Student: The target is an endonuclease domain-containing protein from Bacteroidia: MKYSEIKARASELRKNQTPSEKLLWQNLRKHKLIGKKFLRQHPIVYESRGNEHFFFVPDFYCAQVKLAVELDGKIHEKTIERDTHRDSILNSMGIRIVRINNEELMDMDSVLKRIELALKQ

The starting design is a 68-residue minibinder: NKELERTLKQIKAFVKMAKTRIKEDEQVIKSGSPSEKKEARKDLPIDREILKELKEDAKEYEALIAAQ

Backbone model:
């Protein structure tokens, strides 16, 4: 995908915020979690071949510690292998991923504690 | 910090894109069909909030870089 198309994709994701994204964002915005700055829907390019780019757009990203947070409804078996390859490349770049199921947001304190612990690593 | 600087550069690109989307919304409000105008009037305040958010992000990253 060209970089201009990646930017357009991220812009649409910011505009089309899900209820779960909105709920967690209200707790992360304005440095609320241990003073760290999160961006929402900020794309990370993890591989490029000429002008073709491979990327993902985490729901939230803290560049200060290179921590991505992804909200997920339910994990599908078919997508696990692709995520494993991407995750391996991201880990080699020093980017860690915390995955949170949408249902876990019913206990926001537990979710925020888990993110806080990851920020401190 | 290269990651902070790379991130700031990307945020500035998104600020520019958000300004362009606002201009597009304003043009549609002026000259679109009734359904296009209705959607653009819904979108314009959202796009303005996104621009405000991105501008704040840029300022905060400038401060983070300056503080290292």
């Amino acid at each position: 995908m060209k970089y201009s198309e990646i930017k357009a994709r991220a812009s649409e994701l910011r505009k089309n915020q899900t209820p779960s994204e909105k709920l967690l964002w209200q707790n992360l915005r304005k440095h609320k979690l241990i003073g760290k700055k999160f961006l929402r829907q900020h794309p990370i390019v993890y591989e490029s071949r000429g002008n073709e780019h491979f990327f993902f757009v985490p729901d939230f990203y803290c560049a200060q510690v290179k921590l991505a947070v992804e909200l997920d409804g339910k994990i599908h078996e078919k997508t696990i292998e692709r995520d494993t390859h991407r995750d391996s490349i991201l880990n080699s770049m020093g980017i860690r991923i915390v995955r949170i199921n949408n249902e876990e947001l019913m206990d926001m304190d537990s979710v925020l504690k888990r993110i806080e612990l990851a920020l401190k690593q | 910090n290269k990651e902070l600087e790379r991130t700031l550069k990307q945020i500035k690109a998104f600020v520019k894109m958000a300004k362009t989307r606002i201009k597009e919304d304003e043009q549609v409000i002026k000259s679109g069909s009734p359904s296009e105008k209705k959607e653009a009037r819904k979108d314009l305040p959202i796009d303005r909030e996104i621009l405000k958010e991105l501008k704040e992000d840029a300022k905060e990253y400038e401060a983070l870089i300056a503080a290292q």

Where do they meet?

Tutor: Two binder helices cover a largely basic site. The target contributes helical K7, A8, R14 and K15, loop residues including H31, K37, L39, R40, H42, A63 and Q64, and strand residues Y61 and K66. Every structure and outcome here is a prediction, not a measurement. Each mutant is compared with the incumbent, the best binder so far.

Student: Binder E3 hydrogen-bonds to target Y61, I11 rests on target L39, L54 grazes target R14, and E60 engages target H31 and K37. Suppose we introduce E3I+I11P+L54E+E60Q?

Tutor: Predicted binding weakens greatly, with no reliable pose. Proline may disrupt the first helix, but four simultaneous changes leave the blame unassigned.

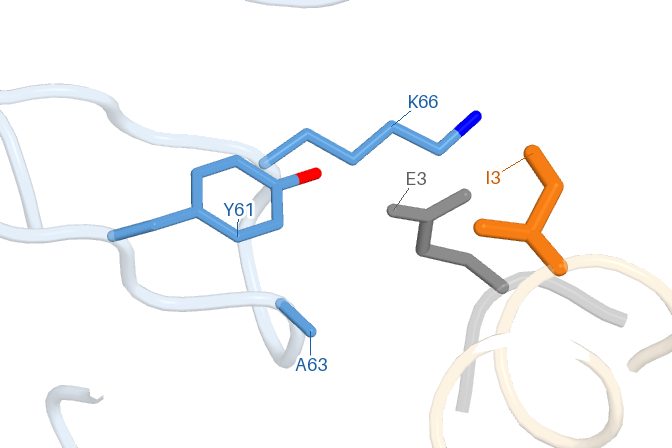
E3I overlaid on the incumbent's pose by target Y61, A63 and K66, with the old side chain gray, the new orange and the target blue. Here and below, any dashes link polar atoms that lie close in one sampled model; the discussion ignores those that don't recur across predictions.

Student: What is expected of E60Y? The glutamate hydrogen-bonds to target H31 and forms a salt bridge with K37.

Tutor: Much weaker predicted binding, and no convincing placement. Tyrosine's hydroxyl may fit poorly, or the lost charge may matter in this background.

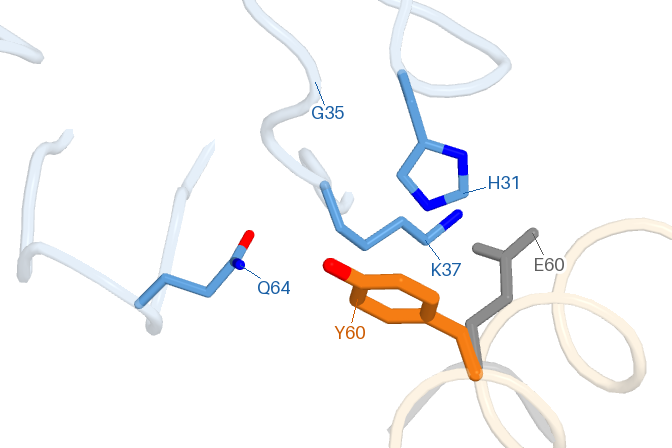
E60Y overlaid near target H31, K37 and Q64.

Student: Binder L64 lies against target Q64. How does L64Y change affinity?

Tutor: Predicted affinity falls sharply, and the docking becomes uncertain. The ring may be too bulky.

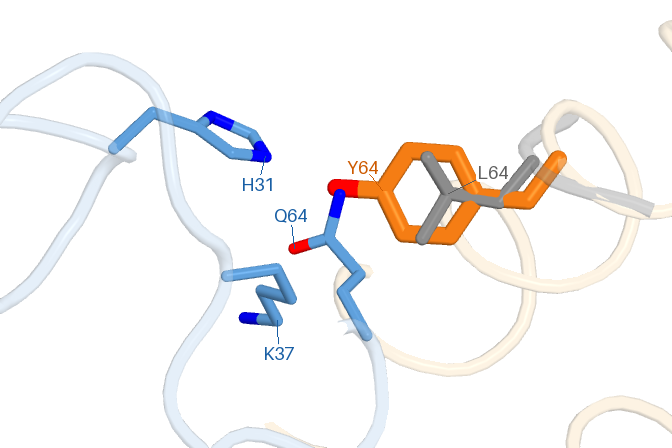
L64Y overlaid near target H31, K37 and Q64.

Student: What follows from E3D+R21K+D57G+Y61F? Binder E3 bonds to target Y61, R21 sits near the like-charged target K15, and binder D57 and Y61 both touch target K37 and L39.

Tutor: Modelled binding becomes far weaker, without a dependable pose. Glycine removes D57's salt bridge to target K37 and may loosen the helix, though nothing isolates it.

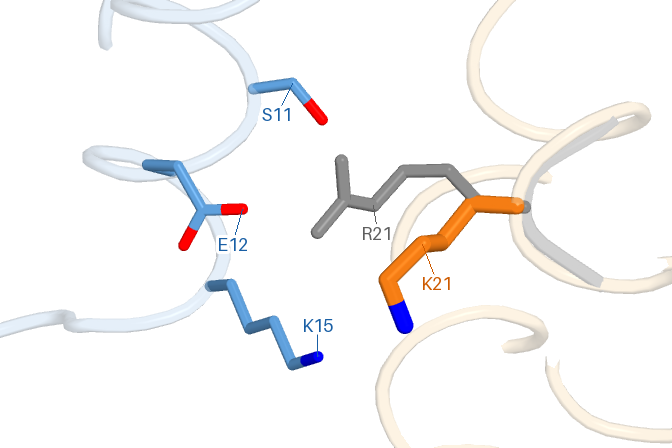
R21K overlaid near target S11, E12 and K15.

Student: Is I11F, replacing the isoleucine against target L39, an upgrade or a downgrade?

Tutor: A large predicted downgrade, with no settled arrangement. That spot may lack room for a ring.

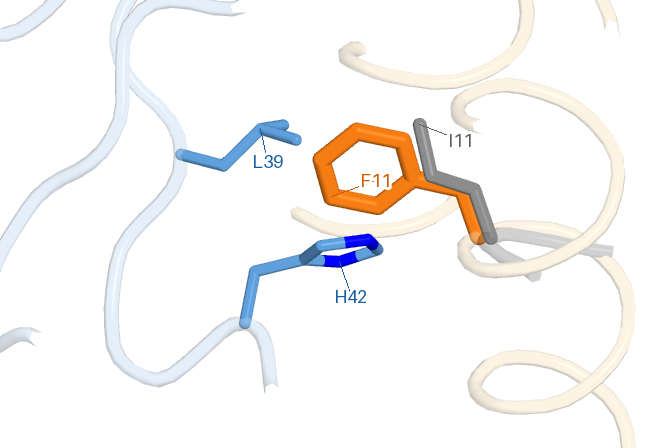
I11F overlaid near target L39 and H42.

Student: How does L64Q fare, again replacing the leucine on target Q64?

Tutor: Far worse in the prediction, with no trustworthy pose. Since tyrosine also loses, the position probably prefers a moderately sized, nonpolar side chain.

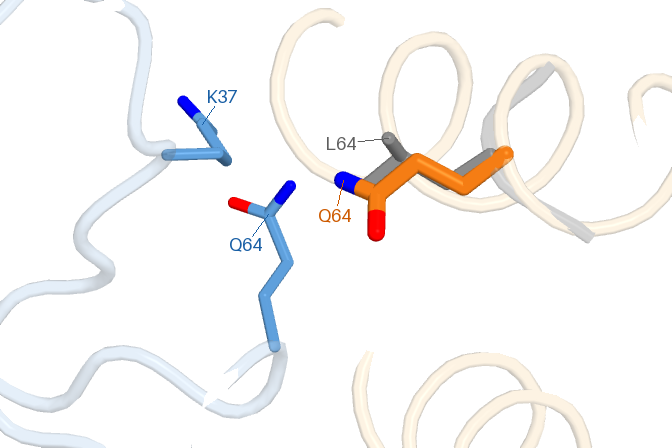
L64Q overlaid near target K37 and Q64.

Student: Binder D47 only brushes target K15. What would happen with D47N?

Tutor: Binding is expected to weaken greatly, and the placement turns doubtful. So faint a contact hardly explains that; negative charge may help near this basic surface even at a distance.

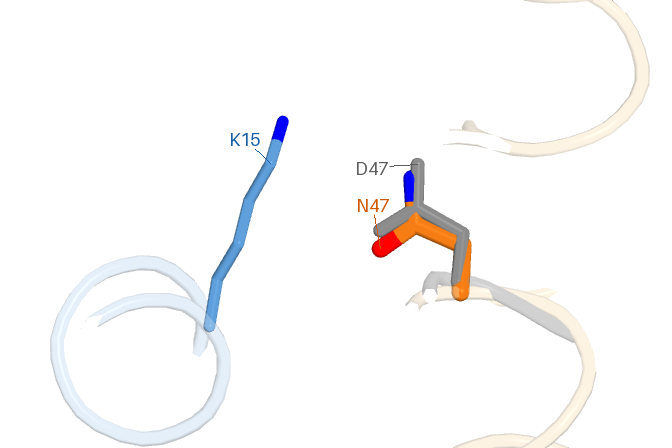
D47N overlaid near target K15.

Student: Binder D43 forms a salt bridge with that same K15. What is the expected outcome of D43T?

Tutor: Essentially unchanged predicted binding, so the starting design stays. Threonine makes no lasting target contact, suggesting this bridge is dispensable here.

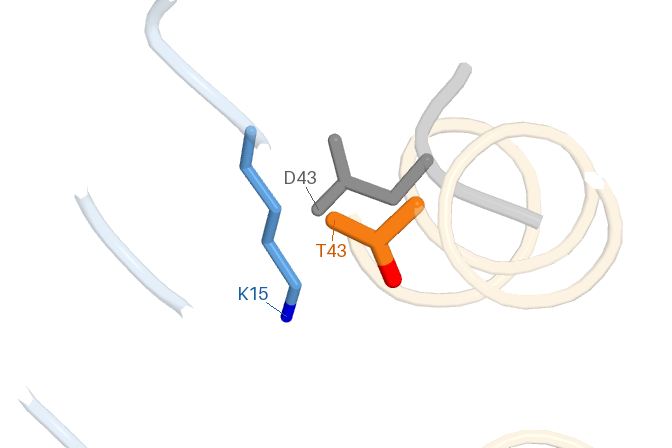
D43T beside target K15.

Student: Binder M17 rests on target K7 and A8. How does M17F affect affinity?

Tutor: It raises predicted affinity, making this the incumbent. Phenylalanine keeps both contacts and adds target S11, although binder E60 stops packing against target H31. The broad ring probably covers more of the target helix.

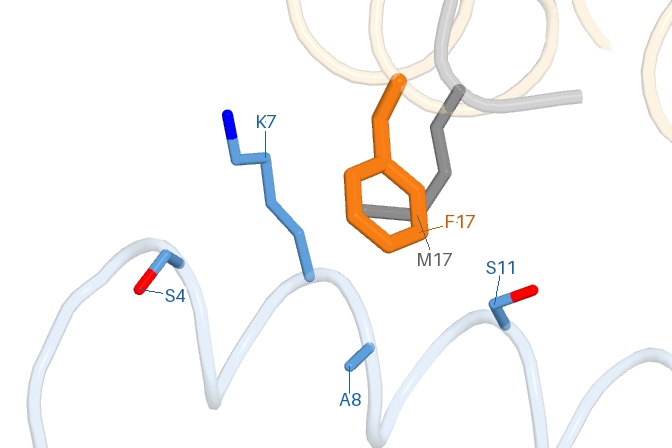
M17F against target S4, K7, A8 and S11.

Student: What consequence does F14E+D47F+I50V+A58L have? Binder F14 touches target K7, H42 and P43, D47 skims target K15, I50 meets target R14 and K15, and A58 has no steady partner.

Tutor: Computed binding becomes much weaker. Binder E14 pairs with target R14, F47 touches target S11 and K15, V50 retains only target R14, and L58 finds no partner. Binder Q10 also loses its hydrogen bond to target H42. The new salt bridge may not repay the lost packing and the charge removed at 47.

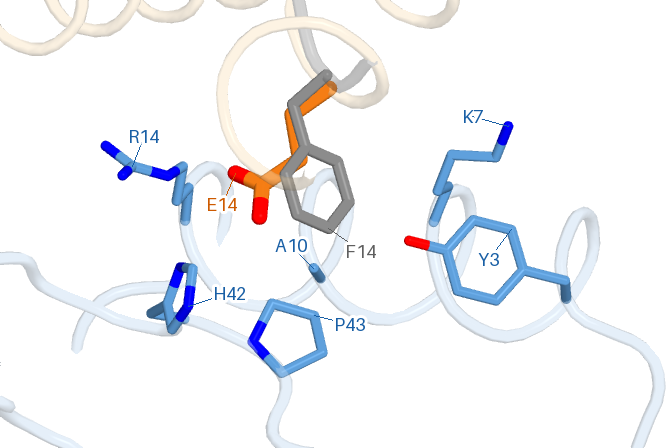
F14E among target K7, R14, H42 and P43.

Student: Binder A13 just reaches target K7. Is A13S a step up or down?

Tutor: A predicted step up, and it joins M17F in the incumbent. Serine hydrogen-bonds to target K7, while binder Q10 and E60 regain packing on target H42 and H31 respectively. The hydroxyl plausibly gives the lysine a partner with little added bulk.

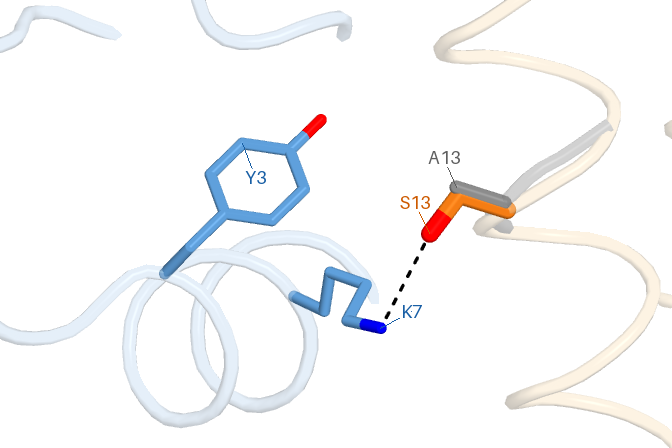
A13S near target Y3 and K7.

Student: How does F14M fare, replacing the ring on target K7, H42 and P43?

Tutor: About equally in the prediction, so it is not kept. Methionine holds only target K7, while binder T7 picks up target H42. Aromaticity seems unnecessary here.

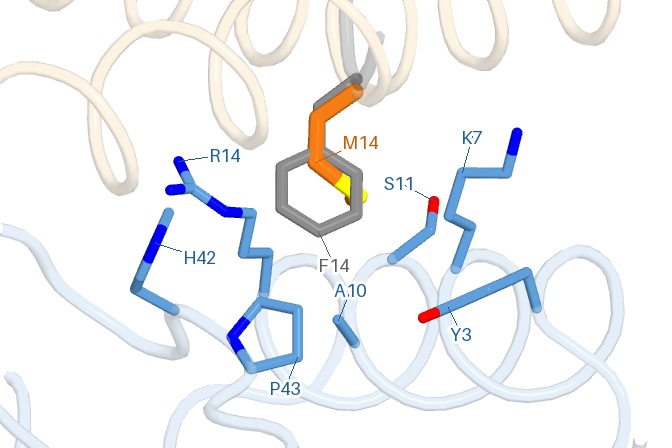
F14M among target K7, A10, H42 and P43.

Student: Binder Q10 touches and hydrogen-bonds to target H42. Suppose we introduce Q10N?

Tutor: Little change is expected, and the incumbent stands. The shorter amide bonds to target Y3 instead, perhaps an even trade.

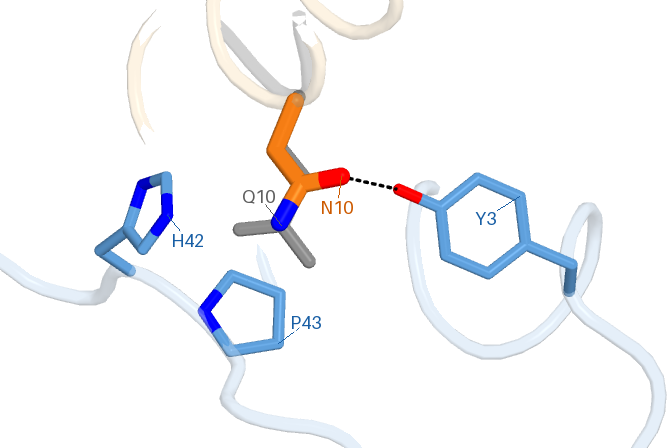
Q10N near target Y3, H42 and P43.

Student: What should we expect from F14M+D47E+I50N+E60F? Binder F14 touches target K7, H42 and P43, D47 now lacks a steady contact, I50 meets target R14 and K15, and E60 engages target H31 and K37.

Tutor: Improved predicted binding, and all four are carried forward. Binder M14 lies on target K7, A10 and P43. The longer E47 reaches target K15 for a salt bridge, N50 touches target R14 and hydrogen-bonds to target R40, and F60 spreads across target H31, K37 and Q64.

These gains apparently outweigh losing E60's salt bridge and Q10's hydrogen bond. F14M alone is neutral, so the others probably contribute, but none is isolated. Tyrosine's loss at 60 could reflect its hydroxyl or the different background.

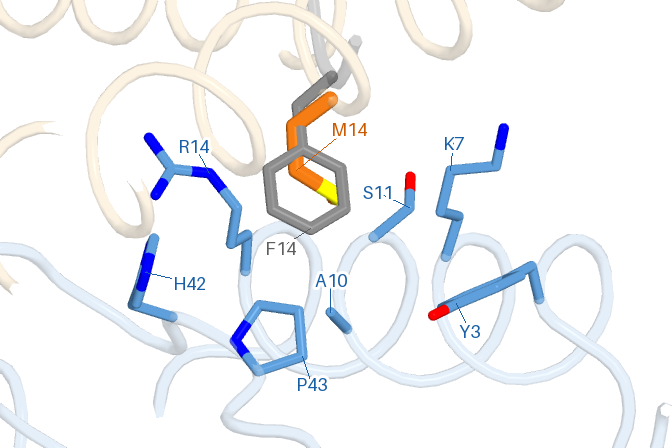
F14M among target K7, A10, R14 and P43.

Student: With binder F60 on target H31, K37 and Q64, how does F60L change affinity?

Tutor: It lowers predicted affinity sharply. Leucine keeps only target K37, the binder shifts, and its D57 and Y61 lose their packing on that lysine. The ring probably steadies this end through a breadth leucine lacks.

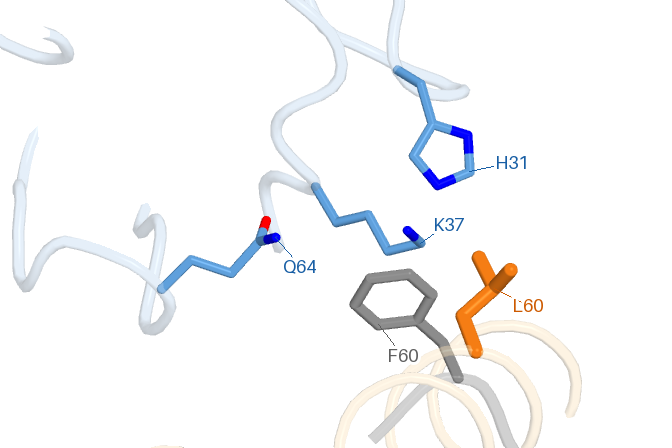
F60L near target H31, K37 and Q64.

Student: What does M14I+F17L+D43T+I46V do? Binder M14 touches target K7, A10 and P43, F17 covers target K7, A8 and S11, and D43 and I46 meet target K15.

Tutor: Modelled binding becomes far weaker. Binder I14 loses target A10, L17 keeps only target K7, and T43 drops the salt bridge. V46 still touches target K15, and binder R21 gains a bridge to target E12. Reduced coverage of the target helix is a plausible cause, though the changes cannot be separated.

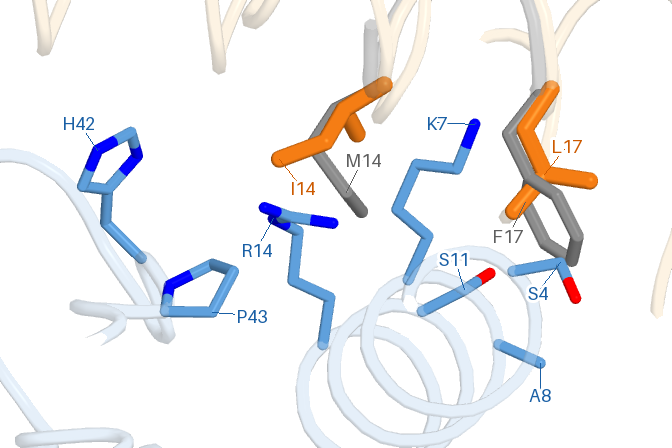
M14I and F17L near target K7, A8, S11 and P43.

Student: Which design comes out best?

Tutor: The one carrying A13S+F14M+M17F+D47E+I50N+E60F, predicted to bind far better than the start, with a confidently modelled interface: NKELERTLKQIKSMVKFAKTRIKEDEQVIKSGSPSEKKEARKDLPIERENLKELKEDAKFYEALIAAQ

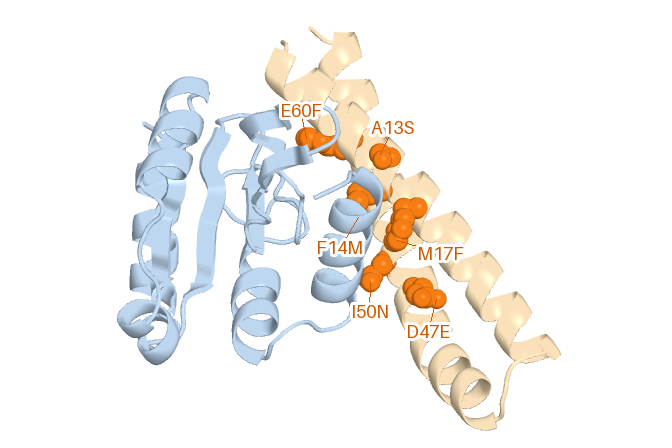
The final complex, with the target pale blue, the binder pale orange and changed side chains as orange spheres.

Student: What does this target want from a binder?

Tutor: The predictions favor phenylalanine at binder 17, over target K7, A8 and S11, and at 60, over target H31, K37 and Q64. They favor serine at 13 for target K7, methionine or phenylalanine at 14, and aliphatic side chains at 11 and 64 against target L39 and Q64.

The best model meets target K15, R40 and K37 with acids at binder 47, 53 and 57, adds asparagine at 50, and retains the contacts of binder E3 and Y61, though most of these are not tested alone. Binder 43 tolerates threonine, and 10 tolerates asparagine. The predictions argue against neutralizing 47, phenylalanine at 11, tyrosine or glutamine at 64, and leucine or tyrosine at 60.